Designing a minibinder against an integron-associated effector binding protein

The target is an integron-associated effector binding protein domain-containing protein from Thermodesulfobacteriota, and the sequence used may be just one domain of it. The site consists of an exposed strand edge, the neighboring strands and the loops around them. Nothing here is measured: all structures and outcomes are computed.

Target sequence: MARKKLEESEYEAYFDSLSKGMKEQVAEIEVMAVGIMDKEQTGWIPCYGISYDPPEKTISIMCEYIDHNIKKPREVWVKESDSGIAAIEITGAEGYIHLLKFKEPVAI

Starting 69-residue minibinder: DDEARRLLARVRAQIREARRQGGTFRVRLETDDASFRFIFPPGVDYPLPYAARILRRSRVLRLEIWIEQ

Computed backbone of the complex, before any changes:
Amino acid sequence: MARKKLEESEYEAYFDSLSKGMKEQVAEIEVMAVGIMDKEQTGWIPCYGISYDPPEKTISIMCEYIDHNIKKPREVWVKESDSGIAAIEITGAEGYIHLLKFKEPVAI
Amino acid sequence: DDEARRLLARVRAQIREARRQGGTFRVRLETDDASFRFIFPPGVDYPLPYAARILRRSRVLRLEIWIEQ
């Protein structure tokens, strides 16, 4: 499994392609503070898409009953496997790590 | 801290009231790092643990709560 850093100029198109592959996808969102021990997580829930709005510099993760928006992300790393994208790691403006994990890798 | 505990208690109370009324409870939450929209239709409460942990661990800048019948 390989890690790849996306450049901001790639976010919109990459996430649009990824969302097209997310038929009936189930995902888990985790948020970690710069500390180690505690993290916030949704559990495995239906996930409908991820997008980037360049004018607002906002990544949006749209899940069942939860919309999770991250403003001015510092970095985006994706975890690629042979069968697709397994996870997306987003560093928020304040340094929190937002991890979107897919139950099954998403083909792009 | 104390503010986060009071907000969480208010959210929990509003969810209980919405369940008694059969309405949909909604939360819009803004922190220093992110913003969230949560929806609690009748019988749905699985977003609550996640919302509660965010309220405890993040600096809350804005919180809007309402019930739709």
């Amino acid at each position: 499994m390989a890690r790849k850093k996306l450049e901001e100029s790639e976010y919109e198109a990459y996430f649009d392609s990824l969302s097209k592959g997310m038929k009936e996808q189930v995902a888990e969102i985790e948020v970690m503070a710069v500390g180690i021990m505690d993290k916030e997580q949704t559990g495995w829930i239906p996930c409908y898409g991820i997008s980037y709005d360049p004018p607002e510099k906002t990544i949006s993760i749209m899940c069942e009953y939860i919309d999770h928006n991250i403003k001015k992300p510092r970095e985006v790393w994706v975890k690629e496997s042979d069968s697709g994208i397994a996870a997306i790691e987003i560093t928020g403006a304040e340094g929190y790590i937002h991890l979107l994990k897919f139950k099954e890798p998403v083909a792009i | 801290d104390d503010e986060a505990r009071r907000l969480l208690a208010r959210v929990r109370a509003q969810i209980r009231e919405a369940r008694r009324q059969g309405g949909t409870f909604r939360v819009r939450l803004e922190t220093d790092d992110a913003s969230f929209r949560f929806i609690f239709p009748p019988g749905v409460d699985y977003p609550l643990p996640y919302a509660a942990r965010i309220l405890r661990r993040s600096r809350v800048l804005r919180l809007e709560i309402w019930i739709e019948q």

At the start, the binder's second strand pairs with the target's edge: binder Ser35, Arg37 and Ile39 make backbone hydrogen bonds to target Asn69, Asp67 and Tyr65. The binder's second helix lies across target Ile66 and the loop around Glu40. Each variant is made from the best design so far.

1. F38L, P47M and Y50L, predicted binding outlook: strongly negative. All three original binder residues rest against target Ile66, and binder Tyr50 also covers target Glu40 to Thr42 and hydrogen bonds to His68. The variant has no reliable bound position. Removing two aromatic rings and that bond may undermine the interface, though no single change can be blamed. The starting design stays.

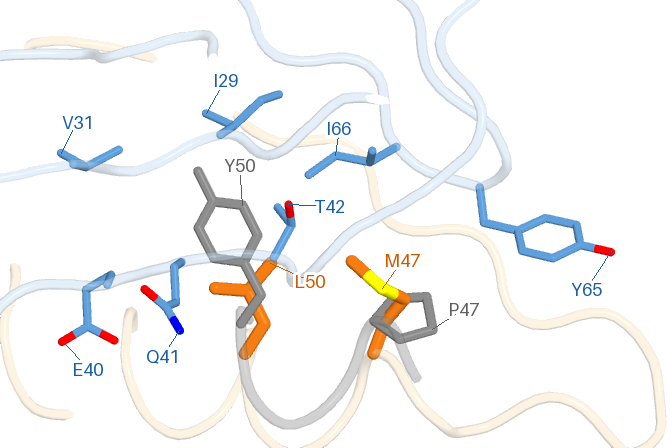
Y50L and P47M near target Glu40, Thr42, Tyr65 and Ile66, with old side chains gray, new ones orange and target residues blue. Here and below, any dashes link polar atoms that lie close in one sampled model; the text goes by what most predictions agree on, which may be fewer bonds.

2. Judged against the starting design, the S35D variant's predicted hold on the target is firmer. Binder Asp35 keeps serine's backbone hydrogen bonds to target Asn69, so its own contacts do not explain the gain. The effect may be indirect, since binder Tyr50 now leans on target His68 and binder Ile54 reaches target Val31. S35D is carried forward.

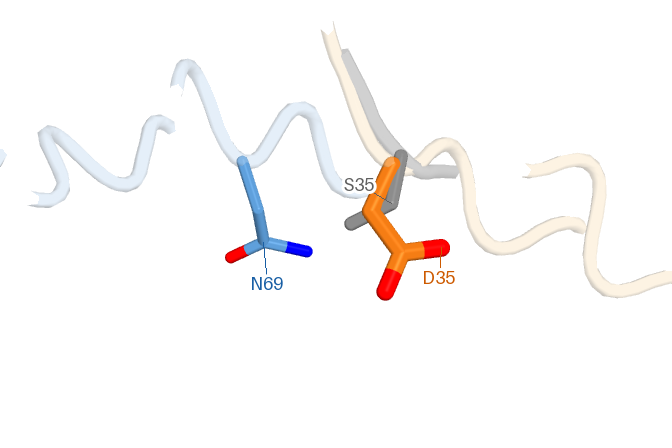
S35D beside target Asn69.

3. Bottom line on F36H, Y50K, R53K and R57Y: much poorer predicted binding. Beforehand, binder Phe36 and Tyr50 both contact target His68, binder Arg53 lies against target Glu40, and binder Arg57 forms a salt bridge with target Asp38. No dependable complex emerges afterward. A flexible, charged lysine may be a poor substitute for the ring at position 50, but the other changes could contribute. None is kept.

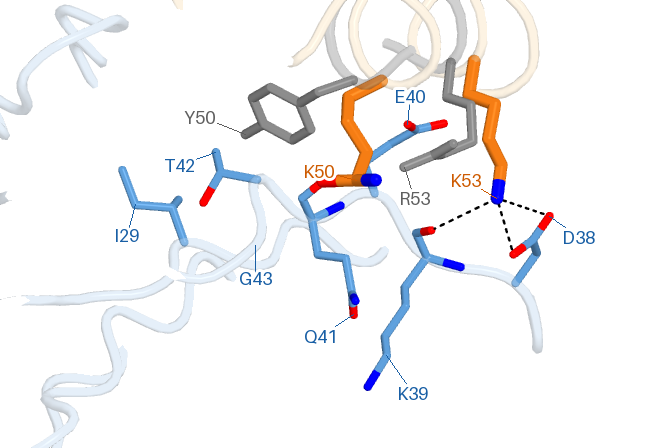
Y50K and R53K near target Ile29, Asp38, Glu40 and Thr42.

4. Binding after D33E, Y46A and R53Q is predicted to be stronger. The longer Glu33 in the binder's loop leaves target Gly92 and Glu94 for Val31, staying against Tyr96, while binder Asp32 moves from the like-charged target Glu94 to hydrogen bond with Tyr96. Binder Gln53 preserves arginine's contacts, and Ala46 gives up tyrosine's bonds to target Glu64. With Glu33 also approaching the acidic target Glu40, the contacts offer no clear explanation. All three changes are kept.

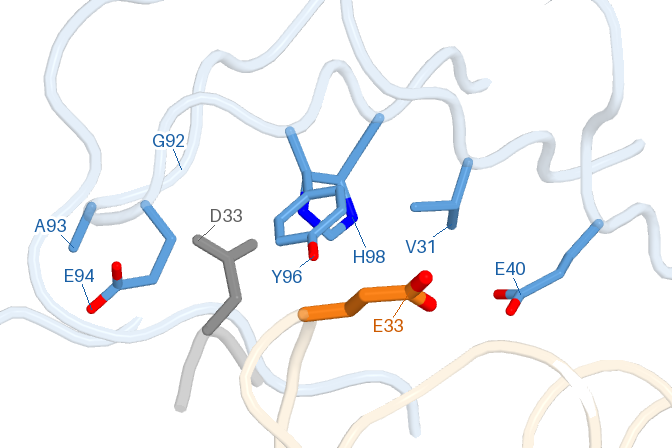
D33E among target Val31, Glu40, Glu94, Tyr96 and His98.

5. In the E30D, E33M, F38L and P47I variant, predicted recognition of the target about equals that of the best design so far. Binder Asp30 loses glutamate's salt bridge to target Lys71, but binder Asp35 picks one up. Binder Met33 still lies on target Val31 and Tyr96, and binder Leu38 and Ile47 still cover target Ile66. These nonpolar replacements seem to do much the same job as the originals. The changes are not adopted.

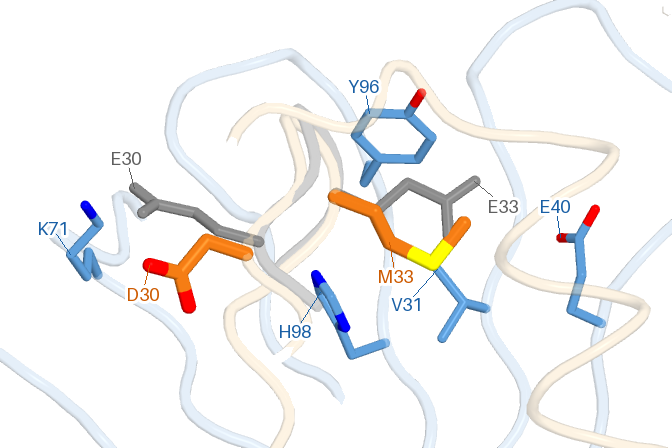
E33M and E30D near target Val31, Lys71 and Tyr96.

6. For D32G, Y50H and R57V, the predicted binding outlook is strongly negative. The binder shifts, and its Gly32 loses aspartate's hydrogen bond to target Tyr96. Binder His50 touches target Thr42, Ile45 and Ile66 but lacks tyrosine's bond to His68, while binder Val57 trades a salt bridge with target Glu40 for nonpolar contact with Val31. Losing several polar anchors together probably lets the binder slide. The variant is dropped.

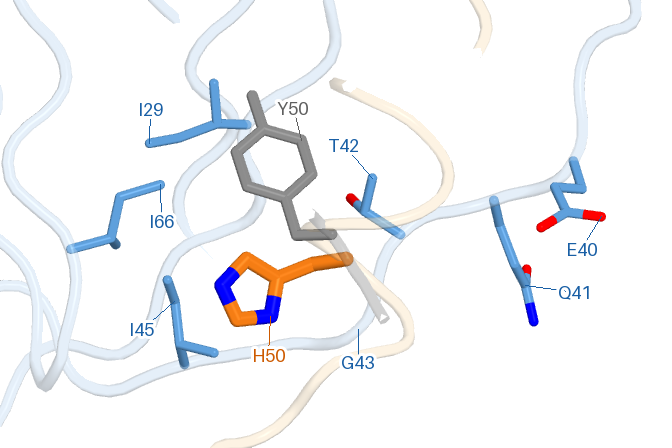
Y50H near target Ile29, Thr42, Ile45 and Ile66.

7. Judged against the best design so far, the R28D, F36Q, P47Y and S58H variant's modelled hold is far looser. Binder Gln36 adds a hydrogen bond to target His68, binder Tyr47 reaches target Ile45, and binder His58 bonds to target Glu40. Binder position 28 also stops placing a positive charge near target Lys71. These apparent gains do not explain the result, although binder Asp32 and Glu33 do lose contact with target Tyr96 and Val31, respectively. Nothing is carried forward.

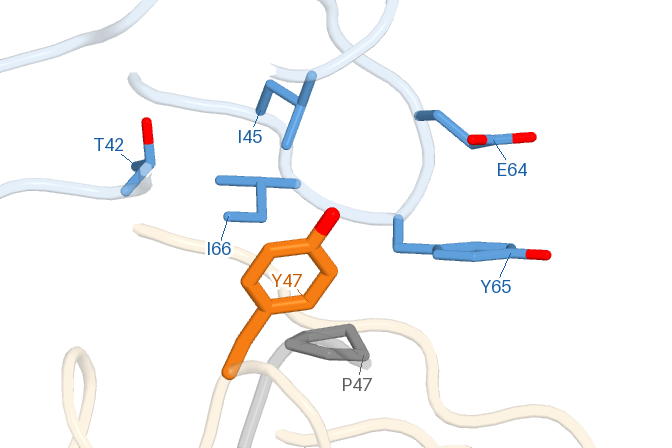
P47Y beside target Ile45, Tyr65 and Ile66.

8. Bottom line on I39M, P47T and I54K: much poorer computed binding. Binder Met39 keeps the backbone pairing with target Tyr65, and binder Lys54 gains a salt bridge to target Glu40. However, binder Thr47 only grazes the target Tyr65 and Ile66 surface that proline covers, and binder Gln53 and Arg57 lose hydrogen bonds to the target backbone. The new charge pair apparently cannot make up for a less settled helix. The changes are discarded.

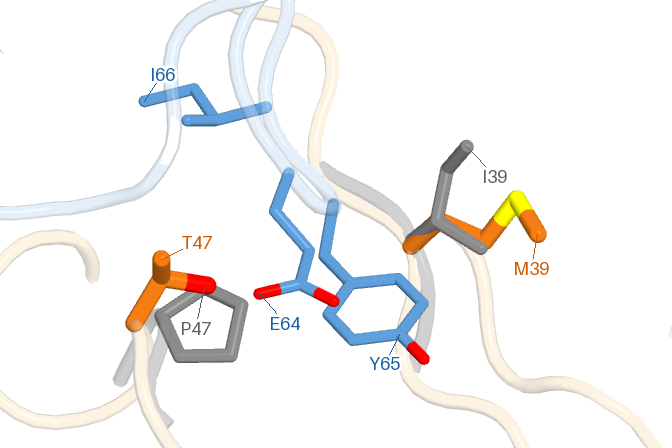
P47T and I39M beside target Glu64, Tyr65 and Ile66.

9. Binding after F36I, I39T, P47A and Y50H is expected to be stronger. Binder His50 keeps tyrosine's hydrogen bond to target His68, adds one to the Ile29 backbone, and nestles among Ile29, Thr42 and Ile66. A compact ring with two nitrogens plausibly suits this partly polar pocket. Binder Ile36, Thr39 and Ala47 stay with target His68, Tyr65 and Ile66, respectively, and binder Glu33 gains a backbone bond to target Lys71. Y50H also appears in variant 6, so its value seems to depend on its surroundings. All four changes are kept.

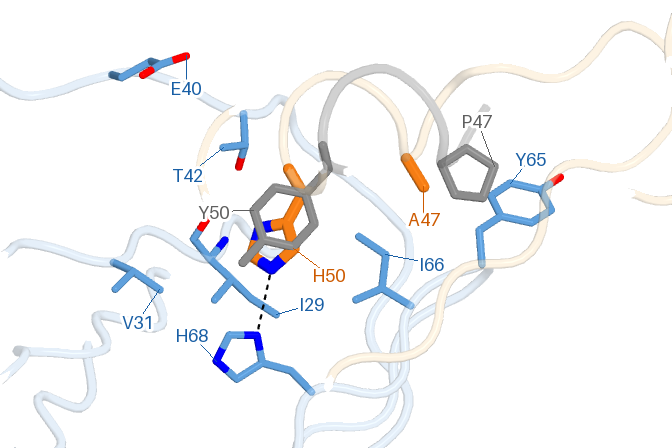
Y50H and P47A among target Ile29, Thr42, Ile66 and His68.

10. In the E33Y, P41Y and H50Q variant, predicted recognition is far poorer than in the best design so far. Binder Tyr33 finds new contacts around target Val31 and Glu40 but abandons glutamate's hydrogen bonds to Lys71, Glu94, Gly95 and His98. Binder Gln50 loses the bonds to target Ile29 and His68, and binder Tyr41 leaves target Tyr65. The binder shifts, perhaps because its loop and helix loosen together. The variant is set aside.

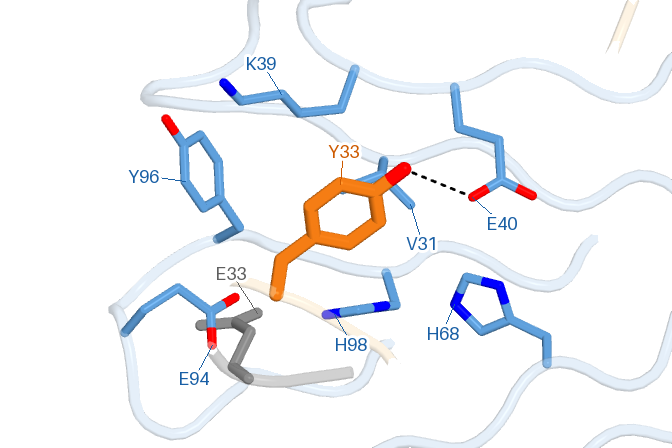
E33Y near target Val31, Glu40, Tyr96 and His98.

11. P41Y, R56S and R57Y, computed binding outlook: strongly negative. Binder Tyr41 stays on target Tyr65 this time. Both binder arginines form salt bridges with target Glu40, whereas Ser56 makes no lasting contact and Tyr57 only brushes the target. Stripping both positive charges from beside an acidic loop, with no new packing in return, is a likely cause. None of the changes stays.

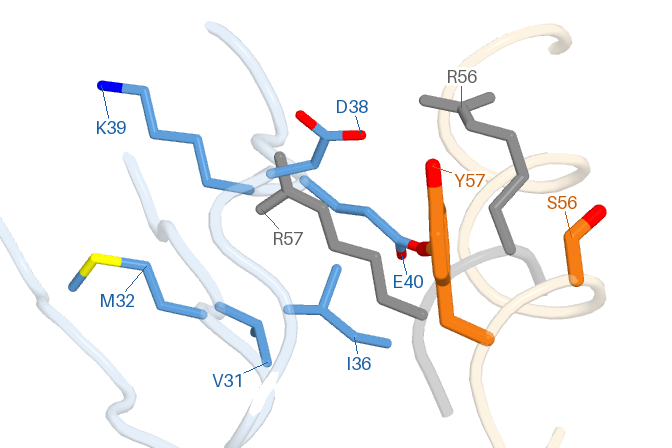
R57Y and R56S near target Ile36, Asp38 and Glu40.

12. Judged against the best design so far, the R57V variant's predicted hold is neither clearly firmer nor looser. Binder Val57 rests against target Val31 and Asp38, replacing arginine's hydrogen bonds to their backbones and its salt bridge to Glu40. The charge at binder position 57 thus looks dispensable, at least while Arg56 remains and valine supplies packing. The best design so far keeps Arg57.

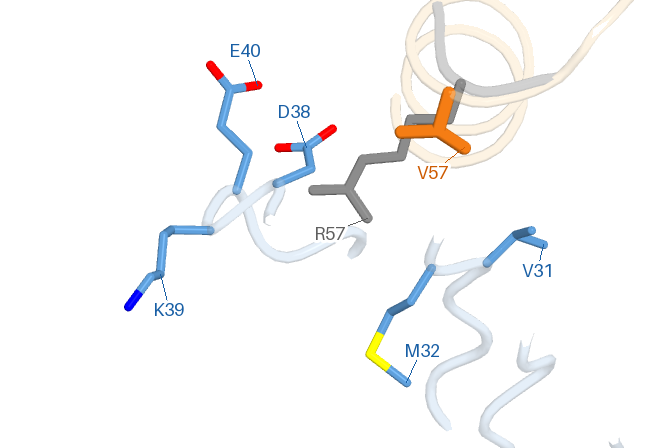
R57V near target Val31, Asp38 and Glu40.

13. Bottom line on D35H, A47V and H50L: much poorer predicted binding. Binder His35 retains the backbone bonds to target Asn69, and binder Val47 adds contact with target Tyr65. Binder Leu50 touches target Ile29, Thr42 and Ile66 just as histidine does, but its side chain cannot hydrogen bond to Ile29 or His68. Filling this pocket may not be enough, though H50L is not tested alone. The variant is dropped.

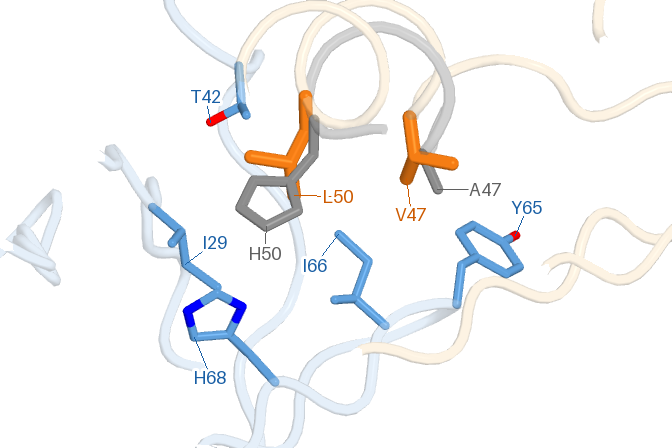
H50L and A47V among target Ile29, Tyr65, Ile66 and His68.

14. Binding after Q14A, R57V and S58F is modelled as stronger. Where binder Ser58 hardly reaches the target, Phe58 lies against target Val31, Tyr96 and His98, a natural setting for an aromatic ring. Binder Val57 meets target Val31, Met32, Ala33 and Tyr96, and binder Arg56 gains a salt bridge to target Asp38. Since R57V alone is about neutral and binder position 14 has no lasting target contact, Phe58 is the likeliest contributor, possibly helped by Val57. All three are carried forward.

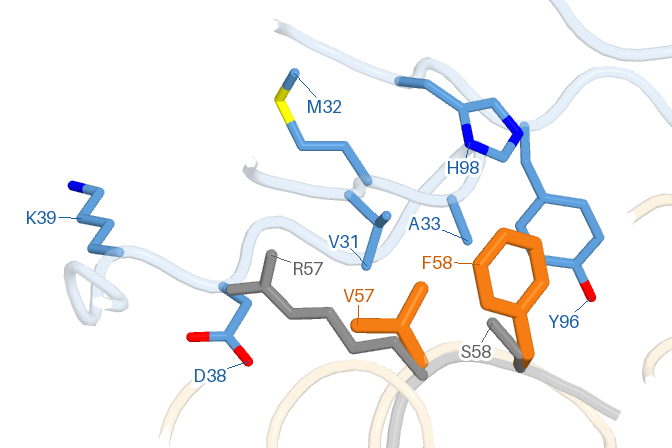
R57V and S58F near target Val31, Met32, Ala33, Tyr96 and His98.

15. In the D32G, I54A and E64R variant, computed recognition is far poorer than in the best design so far. Binder Gly32 keeps little of aspartate's contact with target Glu94, binder Ala54 no longer reaches target Val31, and binder position 64 stays out of the interface. The binder shifts and loses packing on target Tyr65, Ile66 and Thr42. A floppier loop and a gap beside the helix could both contribute. The changes are discarded.

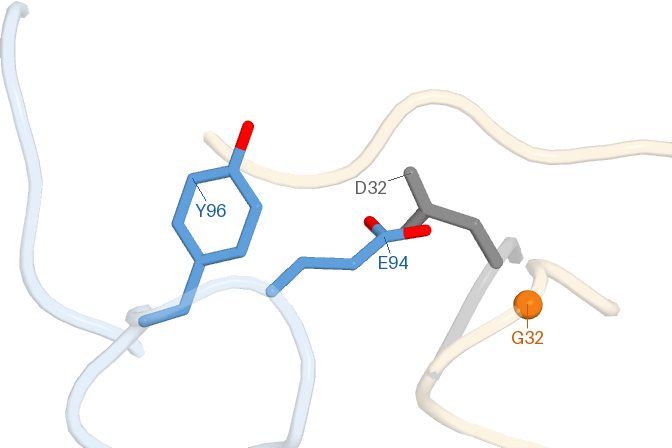
D32G near target Glu94 and Tyr96.

16. For D32R, E33D, A47L and R59P, the predicted binding outlook is strongly negative. The local contacts do not show why: binder Arg32 turns a like-charge pairing with target Glu94 into a salt bridge, binder Asp33 keeps a full set of loop hydrogen bonds, and binder Leu47 and Pro59 add packing. Elsewhere, binder His50 loses its bond to target His68 and binder Pro49 leaves target Thr42, suggesting a disturbed helix. Nothing is kept.

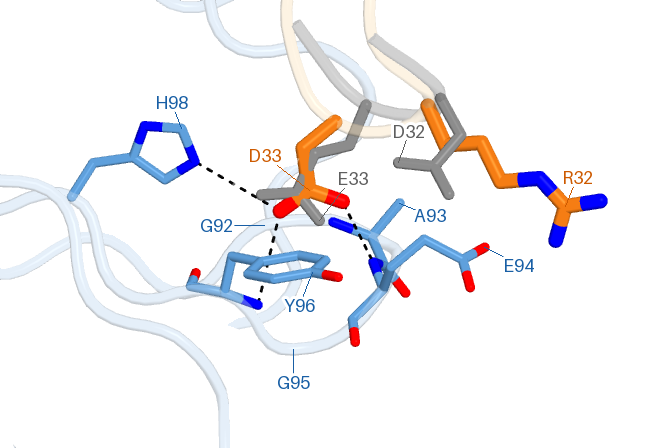
E33D and D32R beside target Gly92, Glu94, Tyr96 and His98.

17. Judged against the best design so far, the D32V, E33A and P49K variant's expected hold is far looser. Binder Val32 and Ala33 touch only target Tyr96, and the hydrogen bonds of binder Glu33 disappear. Binder Lys49 loses proline's contact with target Thr42. The binder shifts and its His50 no longer bonds to target Ile29, so the disruption seems to spread beyond the changed positions. The variant is not adopted.

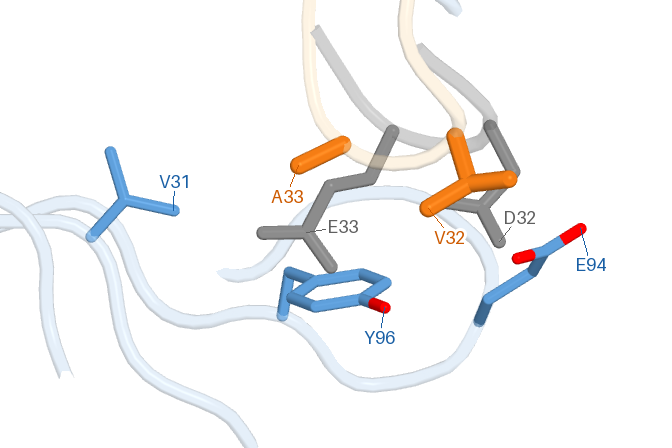
E33A and D32V near target Val31, Glu94 and Tyr96, with the old binder laid onto the new pose.

The best design overall is variant 14, which is predicted to bind far better than the start. It carries Q14A, D33E, S35D, F36I, I39T, Y46A, P47A, Y50H, R53Q, R57V and S58F.

Final sequence: DDEARRLLARVRAAIREARRQGGTFRVRLETDEADIRFTFPPGVDAALPHAAQILRVFRVLRLEIWIEQ

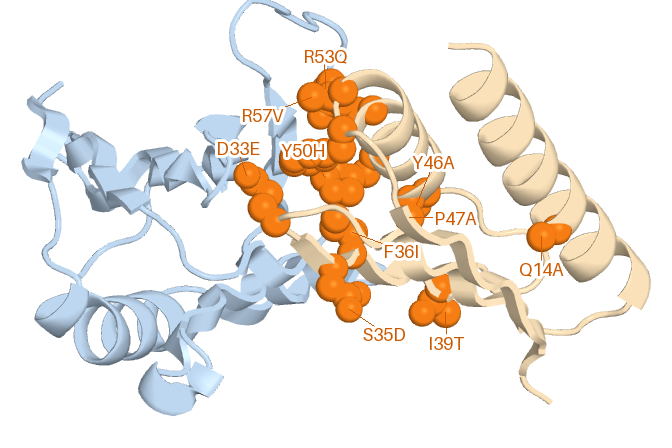
The final complex, with the target pale blue, the binder pale orange and side chains that differ from the start as orange spheres.

So what does this target want? The predictions favor a binder strand whose positions 35, 37 and 39 pair through the backbone with target Asn69, Asp67 and Tyr65, with aspartate preferred over serine at 35. Nonpolar binder residues at 36, 38, 41 and 47 cover target His68, Ile66 and Tyr65. At binder position 50, they favor a ring that both packs and hydrogen bonds to target His68, with histidine also able to reach the Ile29 backbone.

Further along, the predictions favor hydrophobic binder residues at 54 and 57 and phenylalanine at 58 over the target's Val31 and Tyr96 patch, with binder Arg56 facing target Asp38 and Glu40. In the binder's loop, Asp32 and Glu33 sit against target Glu94, with Glu33 bonding to target Lys71 and His98.

The warnings are less certain because they come from combined changes. Every variant that replaces binder Asp32, loses the bond from position 50 to target His68, or removes both Arg56 and Arg57 is predicted to bind much worse. A new salt bridge is no assurance of better predicted binding if the helix loses its existing contacts along the way.